# Interface swaps in a minibinder against a Helicobacter ribonuclease

Target, a ribonuclease from Helicobacter: MKNKKAKNKIPHQGLFESKPSLFESAPNVFDAWQNAQELFVNAQENMLCGIDEAGRGSLCGSLFVSGVACTKDLAQMLQIQGIKDSKKTTKNTRKNLANLLIHTPGIHFCIIEKTAKEIDEKGLSCCMRECLQSIIKNLQSFTSHFIMDGNTTFGFHPPPPLYLKTLIKGDALLPQISAASVLAKYAKDCEMMHLDKIYPNYGFASHSGYGTSAHIAQIKALGPTKEHRRNFLKDLTNPMPKT

Starting binder: MEDVEEVEVRDPNGESMVLRIGPDDRPQFEDLDEARRASSLLEGADLSPSDRARLEYMVIKFFATYGNRRR

Predicted starting complex, target first:
């Protein structure tokens, strides 16, 4: 007698068809893992930590930066469960994946928040560096090898034996970065749903604090809230000369 | 306990938990395991949209606060 997970996804319709002239094969987890290890020269880590953020460009609320550390086998399980391409994930799917990450044994996570006030006081680069330092401090007992999405560490370089590398489009290439992206975005979603109830006329549940035309119009009509990043708004909120 | 709000959360199976919320909606979880139990219970709970938004964000704030102050 065994218990099998019914599957769930639309496996055939959601997959690439084999057309070599049109598509590169998506890397499987072991190829992605080997490519990530090559960033570290002579790395032989049992775990890797992926790092990503949410809300860096938002006009409102906090920056969230997350780290997720796990083994290759758990990274493969996460990919099978749908941890991939976090940018195209619905909010409800993202919530379900975040709960999977929070409750799965062997997945180690850390979420760091920098508030709008902290961003105004210190600037975004400083806040990013502090988040990276905190994630590494919290997760270094599981791995010394950290890979973040993007092309800059904002000038943060941990001393050996700790290593931090960047990976462009890393949220699509390494499941640990995809997982970190899911967690950070889920944290931002929760913040924005909460702020939408406190400040119901700003549309936070729809735009998640980003600078859509609707959000900018609401700021101009109602003024910024205390959760808005004042330095991000300076050009948007300056009075125009009257005619 | 003067500044602490208590909120009962119940899922459809009758499992329940009392969440304690301090001033400024600050969560009063004892540890990560309590916050994880709250997260799991909230998934199944019958909550108003406003209560759900508040309580789910409270759990996230605990995780973020715990990460900032750990070690």
């Amino acid at each position: 007698m065994k218990n099998k997970k019914a599957k769930n996804k639309i496996p055939h319709q959601g997959l690439f068809e084999s057309k070599p002239s049109l598509f590169e094969s998506a890397p499987n987890v072991f190829d992605a893992w080997q490519n990530a290890q090559e960033l570290f020269v002579n790395a032989q880590e049992n775990m890797l930590c992926g790092i990503d953020e949410a809300g860096r460009g938002s006009l409102c609320g906090s920056l969230f930066v997350s780290g997720v550390a796990c083994t290759k086998d758990l990274a493969q399980m996460l990919q099978i469960q749908g941890i991939k391409d976090s940018k195209k994930t619905t909010k409800n799917t993202r919530k379900n994946l975040a709960n999977l990450l929070i409750h799965t044994p062997g997945i180690h996570f850390c979420i760091i928040e920098k508030t709008a006030k902290e961003i105004d006081e210190k600037g975004l680069s400083c806040c990013m560096r502090e988040c990276l330092q905190s994630i590494i401090k919290n997760l270094q007992s599981f791995t010394s090898h950290f890979i973040m999405d993007g092309n800059t560490t904002f000038g943060f370089h941990p001393p050996p034996p700790l290593y931090l590398k960047t990976l462009i489009k890393g949220d699509a290439l390494l499941p640990q970065i995809s997982a970190a992206s899911v967690l950070a975005k889920y944290a931002k979603d929760c913040e924005m749903m909460h702020l939408d109830k406190i400040y119901p006329n700003y549309g936070f549940a729809s735009h998640s604090g980003y600078g859509t035309s609707a959000h900018i119009a609401q700021i101009k009509a109602l003024g910024p809230t205390k959760e808005h990043r004042r330095n991000f708004l300076k050009d948007l909120t300056n009075p125009m000369p009257k005619t | 306990m003067e500044d602490v709000e208590e909120v009962e959360v119940r899922d459809p199976n009758g499992e329940s938990m009392v969440l304690r919320i301090g001033p400024d909606d600050r969560p009063q979880f004892e540890d990560l395991d309590e916050a994880r139990r709250a997260s799991s219970l909230l998934e199944g709970a019958d909550l108003s949209p406003s209560d759900r938004a508040r309580l789910e964000y409270m759990v996230i704030k605990f995780f973020a606060t715990y990460g900032n102050r750990r070690r």

Every structure and binding outcome described here came from computation rather than experiment.

## Trial 1: R36E/R70I

Under R36E/R70I, predicted affinity fell relative to the starting binder. In the binder's first helix, R36 had lain against target I102 and H103 and hydrogen-bonded to both, whereas the shorter, acidic E36 only grazed them. In the second helix, I70 gave up most of the arginine's contact with target N138. Binder S39 also lost its hydrogen bond to target N99. Either swap could have been responsible, and the starting binder remained the current lead.

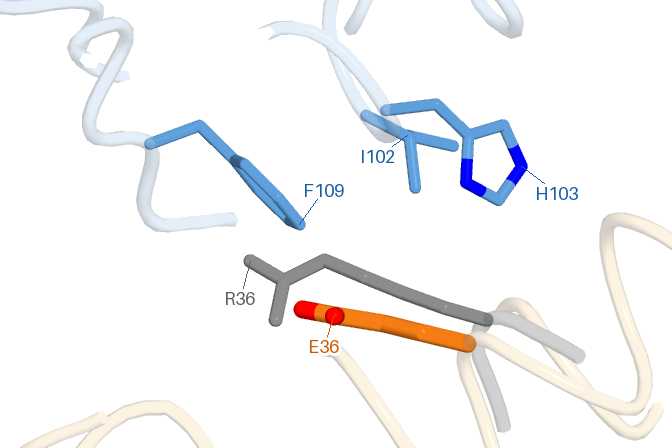
R36E beside target I102, H103 and F109, with the old side chain gray, the new one orange and target residues blue. Dashes in these pictures mark polar contacts in a single prediction; the description keeps to bonds found in a majority of the models.

## Trial 2: E43A/E56K

E43A/E56K severely compromised predicted affinity. Alanine at first-helix position 43 lost the glutamate's hydrogen bond and packing with target N99. In the second helix, E56 had formed a salt bridge with target K95, and K56 put a positive charge there instead. Repulsion was a plausible cause, though its share could not be separated from the loss at 43.

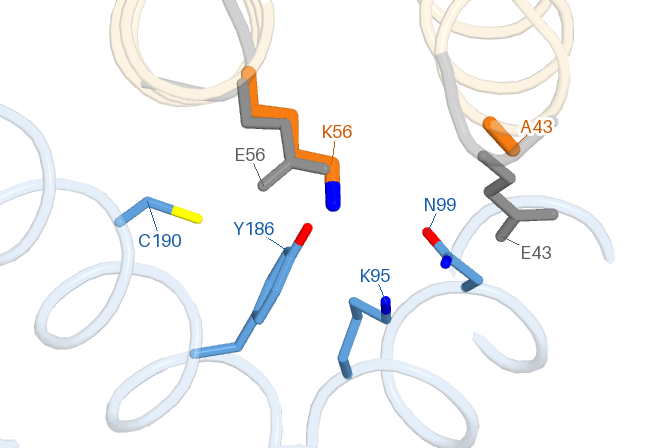
E56K and E43A with target K95, N99, Y186 and C190.

## Trial 3: S39Q/E43N/Y57F/F63W

S39Q/E43N/Y57F/F63W likely bound better, according to the prediction. The longer Q39 kept the hydrogen bond to target N99 and also reached target I102 and H103. N43 traded its contacts with target N99 for packing against target K95. In the second helix, F57 stayed on target C190, E191 and H194, while W63 set a larger ring on hydrophobic target I102 and F109. Fuller surface coverage may have helped, but no swap was isolated. All four were carried forward as the current lead.

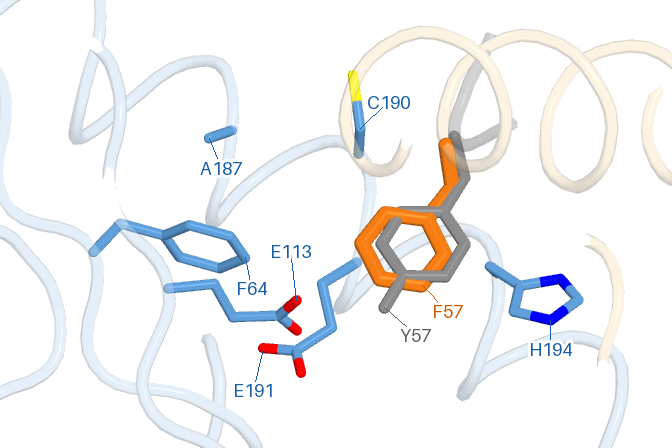
Y57F among target F64, E113, A187, C190, E191 and H194.

## Trial 4: G67S/N68G

G67S/N68G left predicted affinity about level. Late in the second helix, S67 kept the glycine's backbone hydrogen bond to target N138, added one to the backbone of target I111 and touched target C110. Position 68 made only faint contact before and after. The extra contacts brought no evident benefit, and the current lead stood.

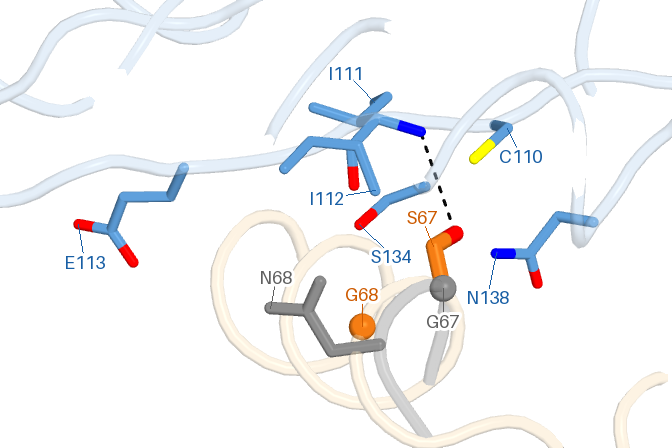
G67S and N68G near target C110, I111, I112, E113, S134 and N138.

## Trial 5: R10E/R70N

In silico, R10E/R70N did not appreciably alter affinity. Position 10, in the binder's first strand, had no stable target contact with either charge. R70 had none in the current lead, and N70 came to rest against target K137. Both positions appeared peripheral, and neither swap was kept.

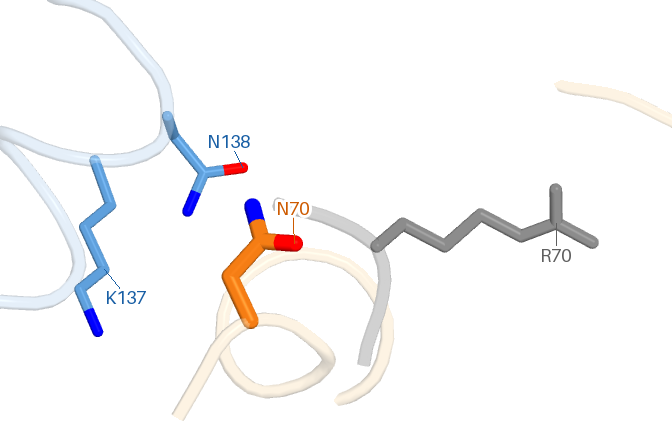
R70N near target K137 and N138, with the old binder overlaid on the new pose.

## Trial 6: R36H/E56S/I60V/A64S

Under R36H/E56S/I60V/A64S, computed affinity dropped sharply. H36 still packed against target I102 and H103 but lacked the arginine's hydrogen bond to the I102 backbone. The short, neutral S56 lost the salt bridge to target K95. Further along the second helix, V60 retained the isoleucine's contacts with target Y186, A187 and C190, and position 64 remained marginal. The polar losses at 36 and 56 were the likeliest causes, echoing trials 1 and 2.

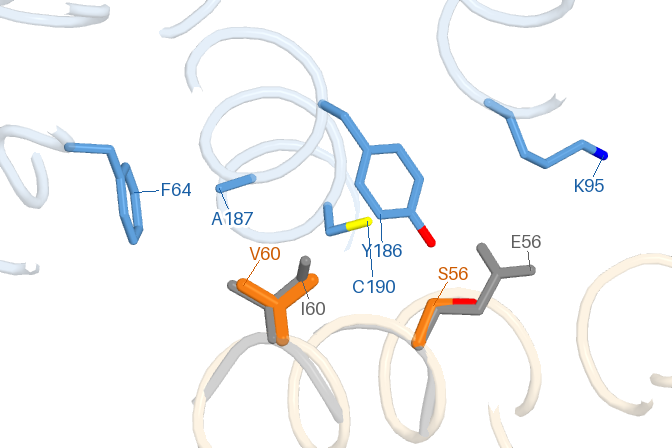
I60V and E56S with target F64, K95, Y186, A187 and C190.

## Trial 7: F57L/K61L

Predicted affinity was heavily compromised by F57L/K61L. L57 touched the same target residues as the phenylalanine, but without a broad, flat ring. One turn along the second helix, K61 had packed and formed a salt bridge with target E113, whereas L61 lay against target F64. Binder I60 also lost contact with target C190. A new salt bridge from binder R26 to target E113 apparently could not offset these changes.

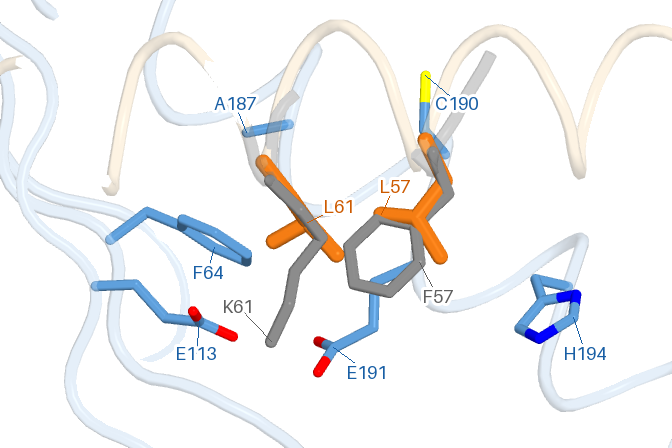
F57L and K61L with target F64, E113, A187, C190, E191 and H194.

## Trial 8: N68G/R70N

N68G/R70N likely made no real difference to modelled binding. N70, replacing an unengaged arginine, hydrogen-bonded to the backbone of target I107 and packed against target F109. G68 made only glancing contacts, and binder G67 lost its hydrogen bond to target N138. This end of the helix seemed able to change partners at little cost. The current lead was retained.

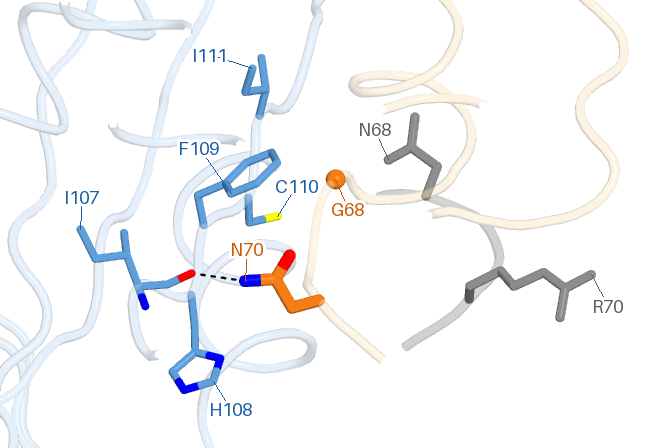
R70N and N68G near target I107, H108, F109, C110 and I111, with the old binder overlaid on the new pose.

## Trial 9: K61R/N68G

For K61R/N68G, predicted affinity was essentially flat. R61 preserved the salt bridge to target E113, though not the lysine's packing, and G68 shed only faint contacts. Either positive side chain therefore seemed adequate at 61. The swaps were not adopted.

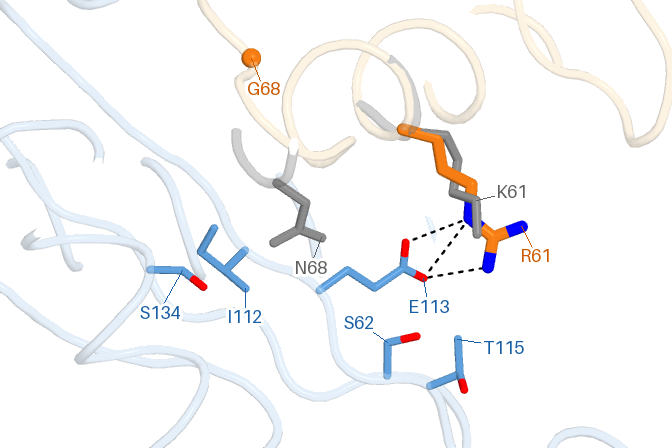
K61R and N68G near target S62, I112, E113, T115 and S134.

## Trial 10: F57A/G67L

In silico, F57A/G67L lowered affinity by a large margin. A57 still touched target C190 and H194 but no longer reached target E191. L67 kept the backbone hydrogen bond to target N138 and added packing against target C110. Losing the ring at 57 was the more plausible cause, as alanine covers little surface, although a penalty from the bulkier L67 could not be excluded.

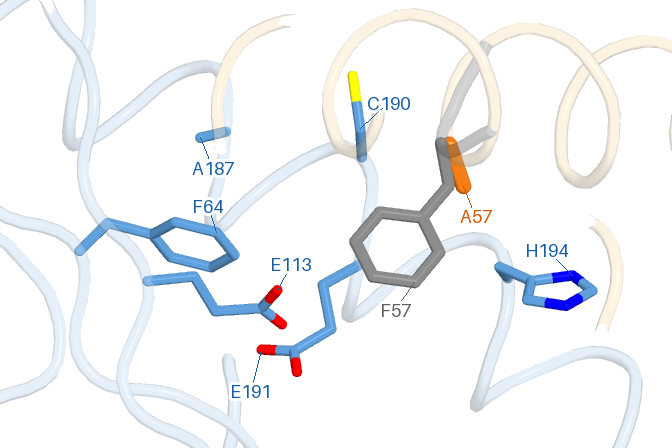
F57A among target F64, E113, A187, C190, E191 and H194.

## Trial 11: E15N/I60V

Under E15N/I60V, predicted affinity rose. Position 15, in the binder's second strand, had no stable target contact before or after. V60, one methylene smaller than isoleucine, still sat on target Y186, A187 and C190. Binder Q39 gained a hydrogen bond to target Y186, and binder N43 packed against target N99. Both contacts had also appeared in trials 5 and 6, so they did not by themselves explain the gain. The pair joined the current lead, suggesting that valine had not driven the drop in trial 6.

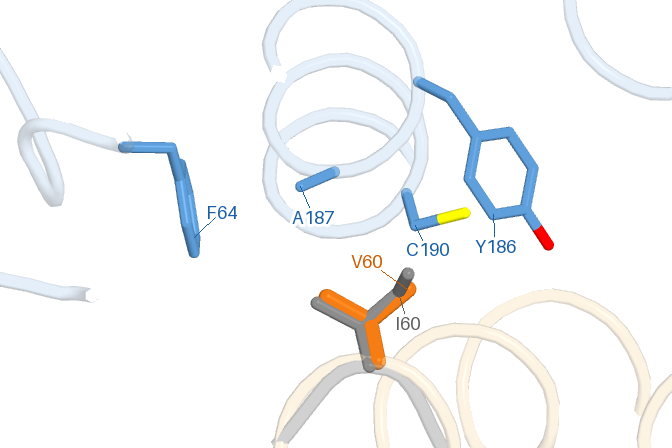
I60V with target F64, Y186, A187 and C190.

## Trial 12: S40I/R54H/K61Q/W63F

S40I/R54H/K61Q/W63F reduced predicted affinity. I40 in the first helix and H54 in the second made closer contact with target H103 and H194, respectively, and F63 stayed on target I102 and F109. Neutral Q61, however, lost the salt bridge to target E113, and binder Q39 exchanged its hydrogen bond to target Y186 for one to H103. The missing charge at 61 was a reasonable suspect, consistent with trials 7 and 9.

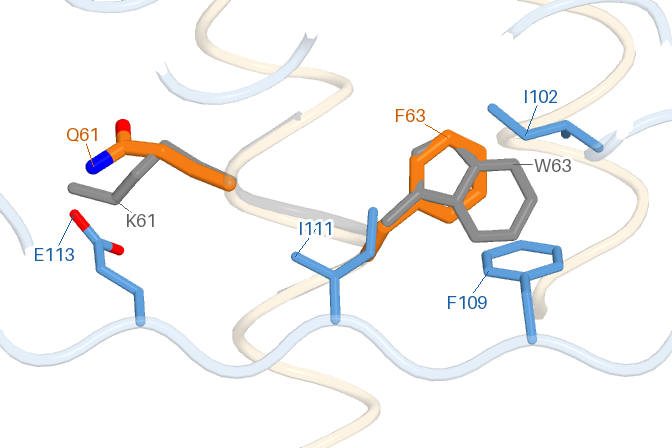
W63F and K61Q with target I102, F109, I111 and E113.

## Trial 13: G67S/N68G

Repeated on the current lead, G67S/N68G likely left modelled binding unchanged. G67 had only brushed target N138, whereas S67 hydrogen-bonded to it and to the backbone of target I111, and touched target C110. Position 68 stayed marginal. As in trial 4, added contacts here gave no clear return, and the pair was not kept.

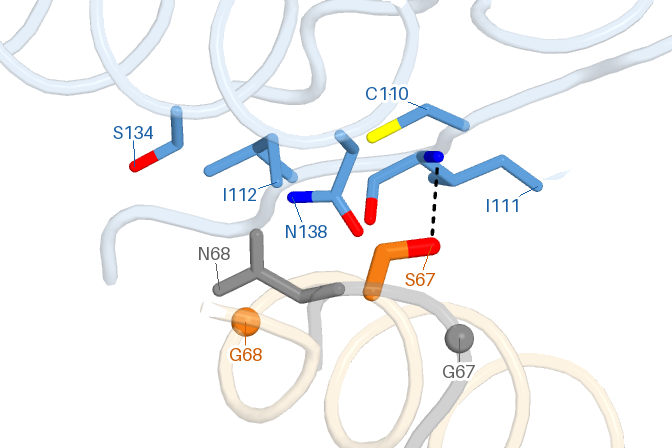
G67S and N68G near target C110, I111, I112, S134 and N138.

## Trial 14: R54Y/F57R/N68S/R69K

For R54Y/F57R/N68S/R69K, predicted affinity was down. R57 retained the phenylalanine's packing partners and formed salt bridges with target E113 and E191, but binder K61 lost its hold on E113. The two positive side chains may have competed for that glutamate. Y54 packed more closely against target H194, while positions 68 and 69 contributed little contact before or after. The current lead stood.

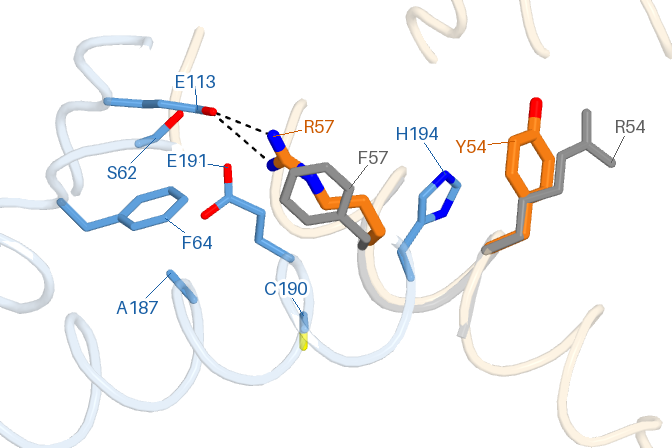
F57R and R54Y with target S62, F64, E113, A187, C190, E191 and H194.

## Trial 15: Q39L/N68G

In silico, Q39L/N68G weakened affinity. Q39 had hydrogen-bonded to target N99 and Y186 and packed against target I102 and H103. L39, lacking the amide, only rested on N99, and new hydrogen bonds from binder S40 and N43 did not appear to compensate. Because N68G had featured in several neutral trials, Q39L was the probable cause.

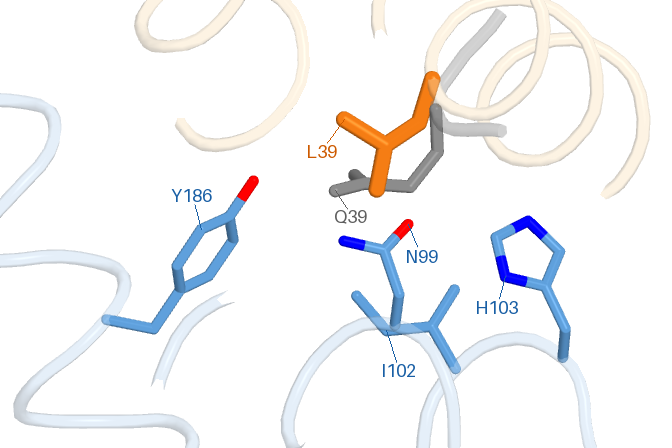
Q39L with target N99, I102, H103 and Y186.

## Final design and target preferences

The best design came from trial 11 and carried E15N/S39Q/E43N/Y57F/I60V/F63W. It had a confidently modelled interface and was predicted to bind better than the starting binder.

Final binder: MEDVEEVEVRDPNGNSMVLRIGPDDRPQFEDLDEARRAQSLLNGADLSPSDRARLEFMVVKFWATYGNRRR

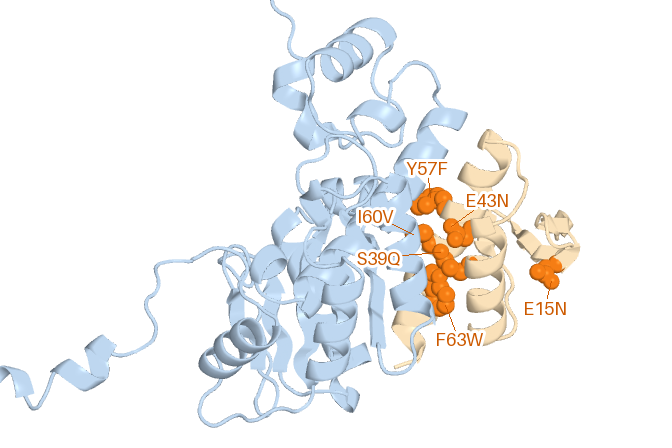
The final complex, with the target pale blue, the binder pale orange and side chains that differ from the start shown as orange spheres.

Most swaps were tested in groups, so the preferences for single positions were inferred. On the binder's first helix, the predictions favored long polar side chains that both packed and hydrogen-bonded: R36 against target I102 and H103, and Q39 reaching target N99 and Y186. N43 sat beside target K95 and N99.

On the second helix, they favored a nonpolar face with complementary charges alongside. The face comprised an aromatic ring at 57 over target C190, E191 and H194, a compact branched residue at 60 on target Y186, A187 and C190, and an aromatic ring at 63 on target I102 and F109. The charges were an acid at 56 for target K95 and lysine or arginine at 61 for target E113.

Extra contacts from binder positions 67 to 70 offered little. The predictions argued against replacing R36, making 39 nonpolar, removing the ring at 57, or neutralizing or reversing the charge pairing at 56 and 61.